# Designing a nanobody against a DUF7079 protein

A tryptophan on one of the target's helices is the landmark of this site, with a methionine beside it and an acidic loop nearby. The target is a DUF7079 domain-containing protein from Bacteroidota, possibly one domain of it, and the binder is a 122-residue nanobody.

Target sequence: MIPSVNIKERTPIWIALSDFYLDTELQDSDFRYIAKTILESPYTFDEIKSINKYEVFPVLQSNLMQPAGEWAGFNEKILIKAITDHLAARNRINTMMISISYARYGWMQEDYWERLEKMYTQMKKDQK

Starting nanobody: QVQLVESGGGLVQAGGSLRLSCAASGSISSFGAVGWYRQAPGKQRELVAVINSSGSIAYADSVEGRSTISSDNAKNTVYLQLSSLKPEDTAVYYCNAATKRGRRPRDYSEYWGQGTQVTVSS

Folding the sequences together gives this model.
């Protein structure tokens, strides 16, 4: 269980990461926006990966498993509620199931993580 | 087409060990995930172990502590070492591999082997 999550700080990250679960292919401008959101946050890149794995992935991954899934953009309030409800229900068993599911399916996002990390690293250097 | 060929099954006494092999026709480093599943008579196929391209490994609760998944990229082979075998481990064991088809996370292909029988006698 995550005993304390700052919703205000987390919300921009949840919204940005939700783009990984859209049915459209992300472009460089999308990665630039996500990277900027991360840089403006109090989180490290490793923490962002953890937030995706444990907070966003369990809520949204099922959309990637549909043979012909189609996504409109997520309603912000619905997304936040889905994530917070999932976190409130967190226990040892469903945390274990997240790790299994992530090992099985998380690799599908590797290209996006590689592109995001490259963009993030470059933009961080430009901040000096 | 990707082909997966399992081997190493057989009859073994309870408490024994087996190493299953999954040989791929292509480079296993190109797969996003490679895993082992099993299906006992009258039951649904269930995950046993998975190793992915980021190096993450996961095991089903039923075999955790009694199994090890590993890969040998030079031989294009993924292994499942089973130990402390029990009669309930009796099943056909299948290799599964998945790879990306495109740039979107949903663009992937999955491949299955024909299976190898493991029979554990008491």
């Amino acid at each position: 269980m995550i005993p304390s999550v700052n919703i205000k700080e987390r919300t921009p990250i949840w919204i940005a990461l939700s783009d990984f679960y859209l049915d459209t292919e992300l472009q460089d401008s999308d990665f630039r926006y996500i990277a900027k959101t991360i840089l403006e946050s109090p989180y490290t890149f490793d923490e962002i990966k953890s937030i995706n794995k444990y907070e966003v992935f369990p809520v949204l991954q099922s959309n990637l498993m549909q043979p012909a899934g189609e996504w409109a953009g997520f309603n912000e309030k619905i997304l936040i509620k889905a994530i917070t409800d999932h976190l409130a229900a967190r226990n040892r068993i469903n945390t274990m199931m997240i790790s299994i599911s992530y090992a099985r399916y998380g690799w599908m996002q590797e290209d996006y993580w590689e592109r995001l990390e490259k963009m993030y690293t470059q933009m961080k250097k430009d901040q000096k | 087409q990707v082909q997966l060929v399992e081997s190493g099954g057989g009859l073994v006494q309870a408490g024994g060990s087996l190493r299953l092999s999954c040989a791929a026709s292509g480079s296993i480093s190109s797969f996003g995930a490679v895993g082992w599943y099993r299906q006992a008579p009258g039951k649904q196929r269930e995950l046993v172990a998975v190793i992915n391209s980021s190096g993450s490994i996961a095991y089903a609760d039923s075999v955790e502590g009694r199994s090890t998944i590993s890969s040998d990229n030079a031989k294009n082979t993924v292994y499942l070492q089973l130990s402390s075998l029990k009669p309930e481990d009796t099943a056909v064991y299948y290799c599964n591999a998945a790879t990306k088809r495109g740039r979107r996370p949903r663009d992937y292909s999955e491949y299955w082997g024909q299976g190898t029988q493991v029979t554990v006698s008491s």

All structures here are predictions, and every change in binding is a computer model's assessment of them, with nothing measured. Residues are numbered sequentially along each chain, without an antibody numbering scheme. Each trial makes one replacement in the working design, the best nanobody so far.

## 1. Arg106Val

Arg106Val, in CDR3, is predicted to be tolerated, and the working design stays as it is. The arginine forms a salt bridge with target Asp23, lies against Leu64 and hydrogen-bonds to the backbone of Asn63 and Gln66. Valine keeps no lasting contact, which suggests that these polar links add little overall.

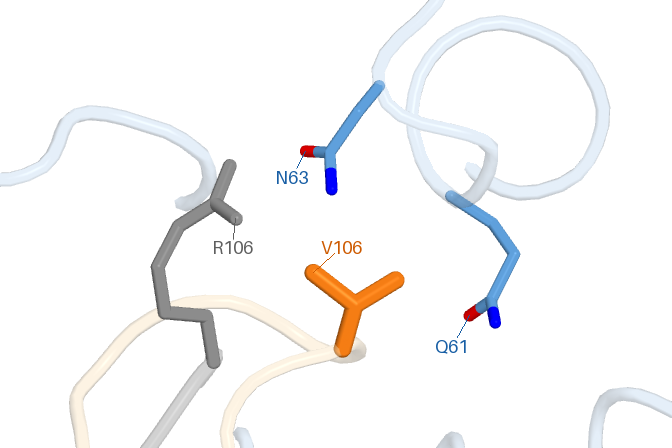
Arg106Val near target Gln61 and Asn63, with the old binder laid onto the new pose, the old side chain gray, the new one orange and target residues blue. These views use one predicted model apiece and draw its polar contacts as dashes; only those that persist from model to model count as bonds in the text.

## 2. Ala33Val

Ala33Val, in CDR1, is predicted to strengthen binding greatly and enters the working design. Both side chains rest on target Trp107, but valine's two extra methyl groups probably fit more snugly against the ring. Elsewhere, binder Arg104 gains contact with target Thr24.

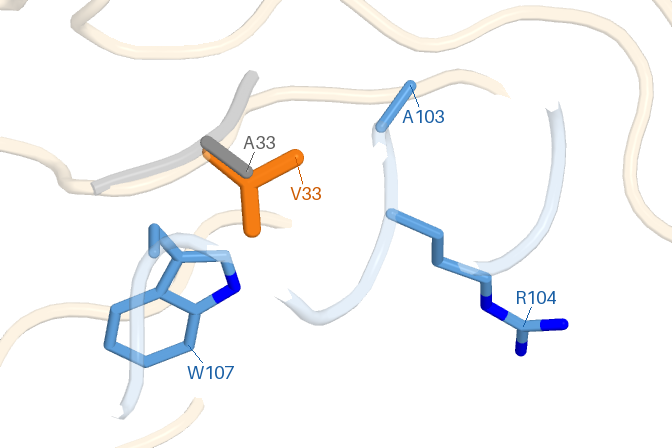
Ala33Val with target Ala103, Arg104 and Trp107.

## 3. Tyr59Lys

Tyr59Lys, in CDR2, ranks lower and is dropped. Tyrosine and lysine alike only graze target Ile100, so the contacts do not explain the loss.

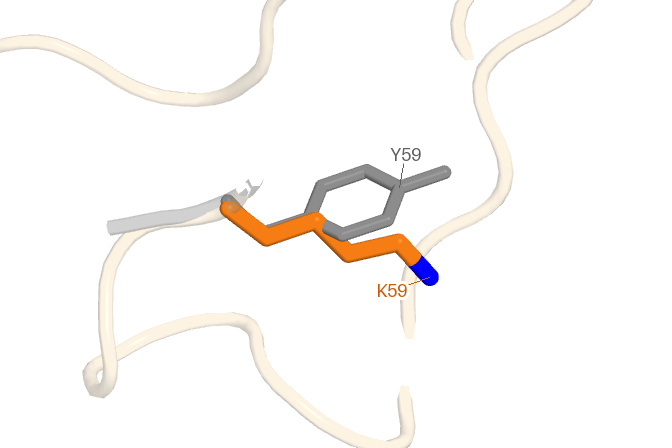
Tyr59Lys, with no target residue close enough to be drawn.

## 4. Pro105Val

Pro105Val, in CDR3, is predicted to impair binding and is not kept. Proline nestles among target Leu64, Met108, Gln109 and Tyr112, and valine reaches all of these except Gln109. Proline's ring also restricts the backbone, so the loop may hold its shape less well without it.

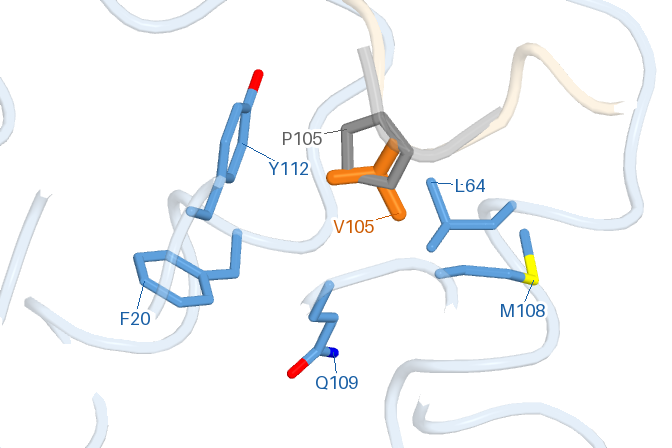
Pro105Val with target Phe20, Leu64, Met108, Gln109 and Tyr112.

## 5. Gly32Asp

Gly32Asp, in CDR1, is predicted to be severely damaging and is discarded. Glycine hardly meets target Trp107, whereas aspartate presses against it, and the interface rearranges. Binder Asn52 and Ser53 lose their hydrogen bonds to the target's Ala103 backbone and Glu110, and binder Tyr37 stops packing against target Arg104. New contacts from binder Tyr37, Leu47 and Asn96 do not compensate. A charged side chain probably fits poorly this close to the ring.

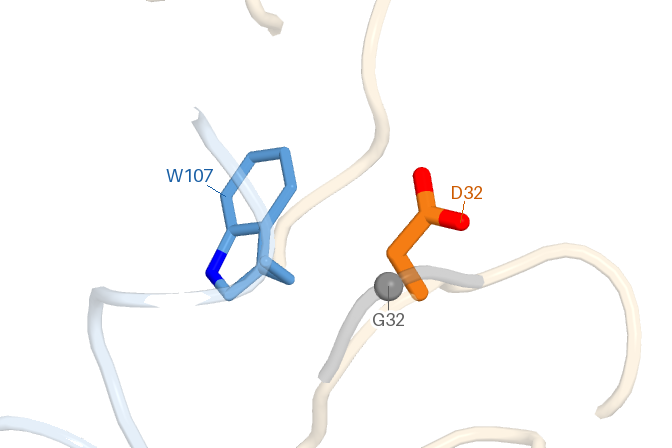
Gly32Asp beside target Trp107.

## 6. Thr99Val

Thr99Val, in CDR3, ranks about level with the working design, which keeps threonine. That residue just brushes target Trp107, and the similarly shaped valine makes no consistent contact. The hydroxyl appears to matter little.

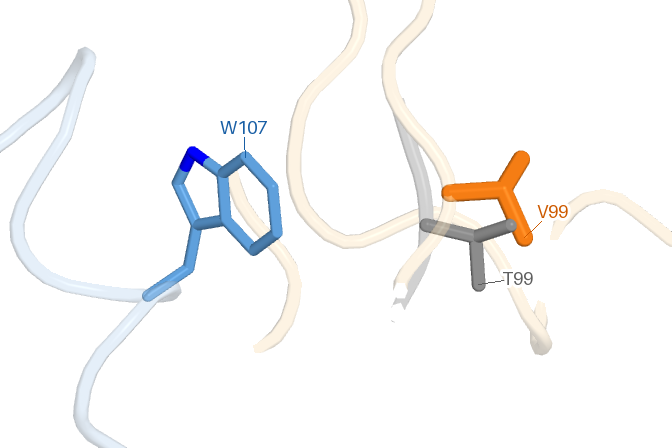
Thr99Val near target Trp107.

## 7. Arg104Leu

Arg104Leu, in the binder's CDR3, is predicted to weaken binding, so arginine stays. Leucine preserves the packing against target Thr24 and Glu25 but loses the hydrogen bond to the Asp23 backbone. This acidic loop likely favors a positively charged hydrogen-bond donor over a hydrocarbon.

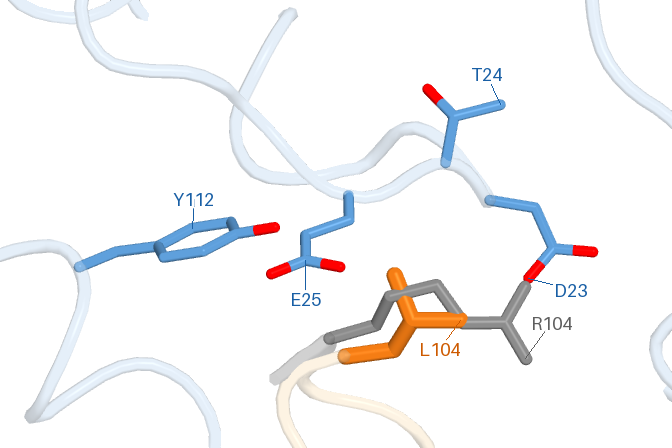
Arg104Leu with target Asp23, Thr24, Glu25 and Tyr112.

## 8. Ala58Met

Ala58Met, in CDR2, ranks far lower and is set aside. Alanine sits against target Ile100, while the methionine variant cannot be placed on the target with confidence. Crowding against the helix is plausible, though the uncertain structure cannot confirm it.

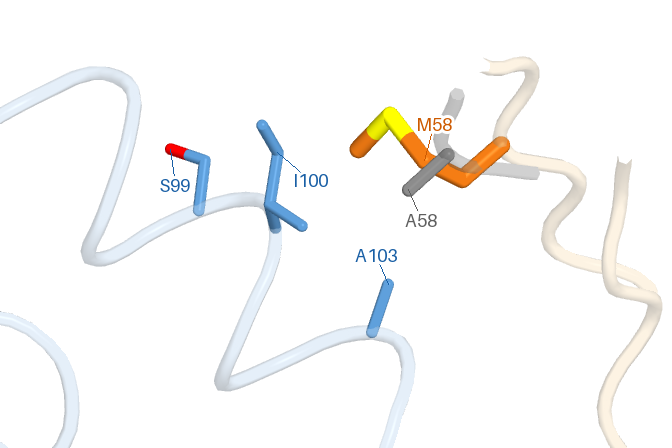
Ala58Met with target Ser99, Ile100 and Ala103.

## 9. Tyr108Phe

Tyr108Phe, in CDR3, is predicted to impair binding and is not adopted. Either ring lies against target Trp107 and Met108, but with phenylalanine, binder Pro105 loses touch with Met108. The hydroxyl may help position the loop, although it shows no hydrogen bond to the target.

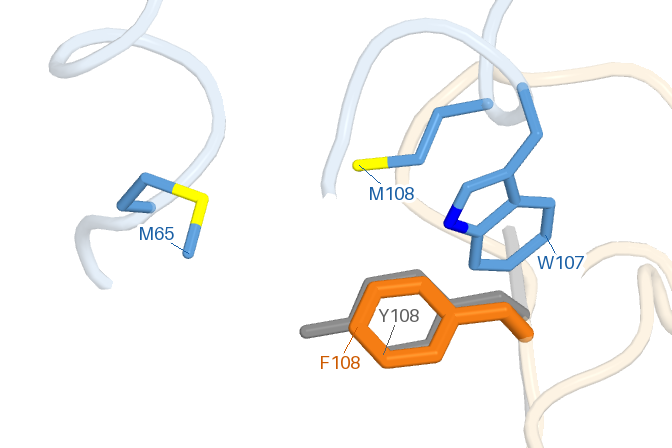
Tyr108Phe with target Met65, Trp107 and Met108.

## 10. Ala58Trp

Ala58Trp, in CDR2, is predicted to weaken binding sharply, and alanine remains. Tryptophan keeps the contact with target Ile100 and extends to Ala103, but binder Val50 loses its packing on Ala103 and Asn52 its hydrogen bond to that residue's backbone. A new salt bridge from binder Glu110 to target Arg104 does not offset this. Together with the methionine result, this suggests that bulk here pushes CDR2 off the helix.

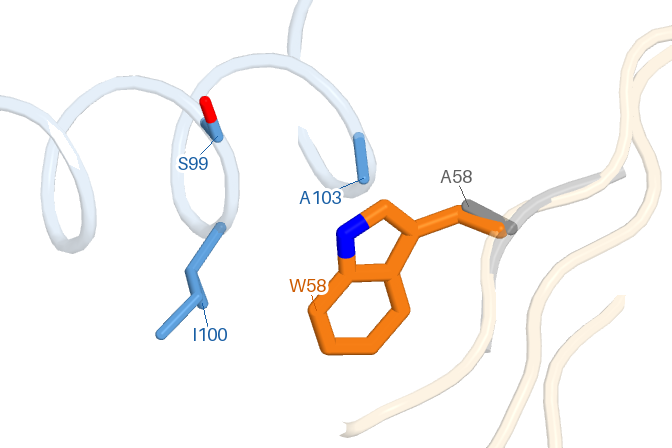
Ala58Trp with target Ser99, Ile100 and Ala103, the old binder laid onto the new pose.

## 11. Arg106Phe

Arg106Phe, in CDR3, is predicted to be advantageous and joins the working design. Arginine's salt bridge and backbone hydrogen bonds give way to packing among target Tyr21, Gln61, Tyr105, Met108 and Gln109. Since valine brought no gain here, the benefit probably comes from a ring large enough to fill this partly aromatic pocket.

Other contacts shift too. Binder Leu47, Asn52 and Arg104 gain packing on target Ile100, Trp107 and Asp23, respectively. Binder Ser53 loses its hydrogen bond to target Glu110, while Ala98 eases away from Trp107 and Pro105 from Leu64.

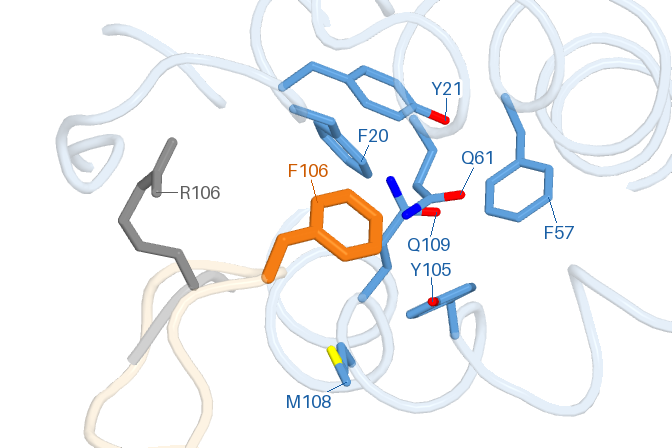
Arg106Phe among target Phe20, Tyr21, Phe57, Gln61, Tyr105, Met108 and Gln109.

## 12. Gly32Arg

Gly32Arg, in CDR1, ranks far below the working design and is dropped. Glycine skims target Trp107, and with arginine the model finds no reliable arrangement of the complex. Both charges have now fared badly here, which points to limited room or a need for glycine's backbone freedom.

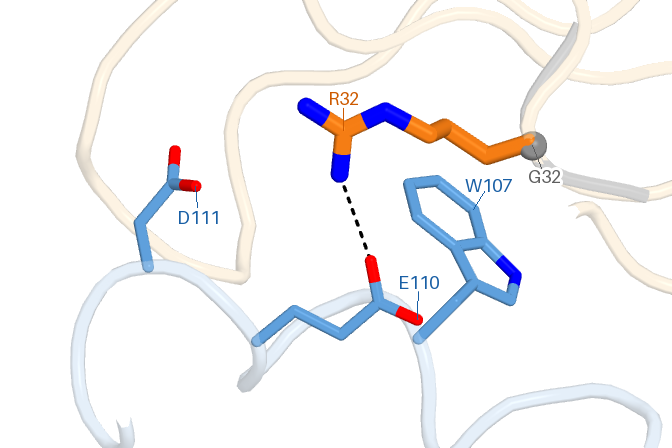
Gly32Arg near target Trp107, Glu110 and Asp111.

## 13. Tyr108Asp

Tyr108Asp, in CDR3, is predicted to be highly damaging and is not kept. In the working design, the tyrosine now covers target Tyr105 and Met108. The aspartate variant has no dependable binding geometry, but a short, charged side chain presumably makes a poor substitute on this hydrophobic surface.

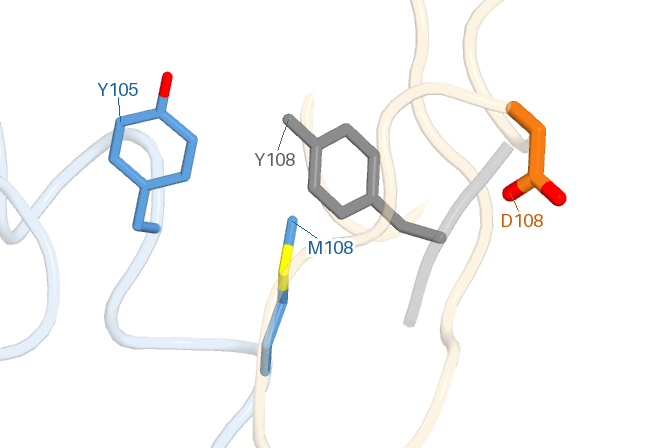
Tyr108Asp with target Tyr105 and Met108, the variant laid onto the earlier design's pose.

## 14. Thr99Val

Thr99Val, now made alongside Phe106, is again predicted to be tolerated, and threonine is retained. Both residues make only glancing contact with target Trp107, consistent with a peripheral position.

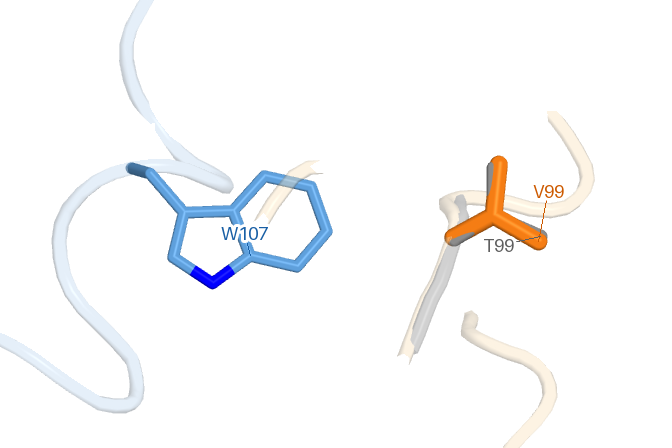
Thr99Val beside target Trp107.

## 15. Ala98Leu

Ala98Leu, in CDR3, is predicted to improve binding and is carried forward. Alanine scarcely reaches target Trp107, whereas leucine packs against target Arg104, Tyr105 and Met108, probably filling a gap along the helix. Binder Val33 and Asn96 also engage target Arg104, through packing and a hydrogen bond respectively, and binder Ser54 gains a hydrogen bond to target Glu110.

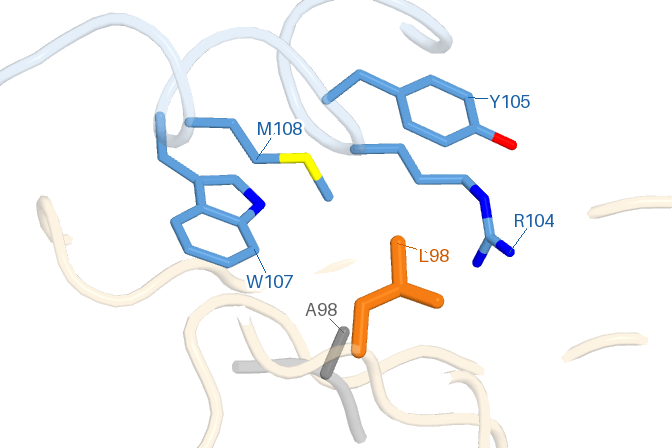
Ala98Leu with target Arg104, Tyr105, Trp107 and Met108.

## The resulting design

The best design combines Ala33Val, Arg106Phe and Ala98Leu. It ranks far higher than the starting nanobody, and its interface is predicted with confidence.

Final nanobody: QVQLVESGGGLVQAGGSLRLSCAASGSISSFGVVGWYRQAPGKQRELVAVINSSGSIAYADSVEGRSTISSDNAKNTVYLQLSSLKPEDTAVYYCNALTKRGRRPFDYSEYWGQGTQVTVSS

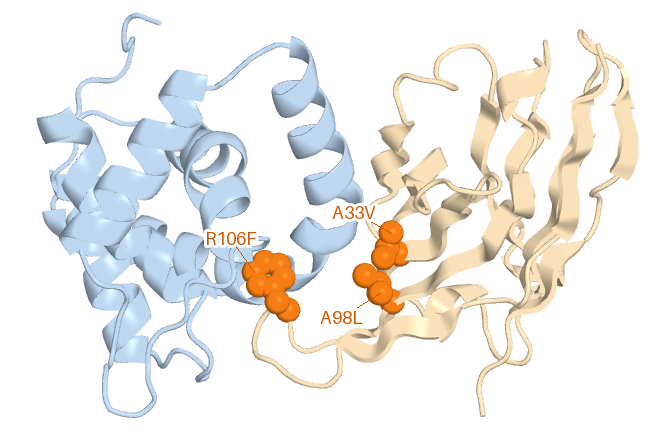
The final complex, with the target pale blue, the binder pale orange and side chains that differ from the start as orange spheres.

## What this target wants

The predictions favor close hydrophobic packing around target Arg104, Tyr105, Trp107 and Met108. On the binder, that means a compact valine at 33, leucine at 98 and an aromatic ring at 106, supported by Pro105 and by Tyr108 with its hydroxyl intact.

Polar contacts frame this core. Binder Arg104 is favored over leucine at the acidic loop, where Arg103 also pairs with target Glu25. Binder Tyr37, Asn96 and Glu110 surround target Arg104, and Asn52 bonds to the Ala103 backbone, though these partners were never replaced.

Binder position 99 accepts threonine or valine, and tyrosine is preferred to lysine at 59 for unclear reasons. Above all, the predictions argue against charged side chains in place of binder Gly32, bulk in place of Ala58, and aspartate in place of Tyr108.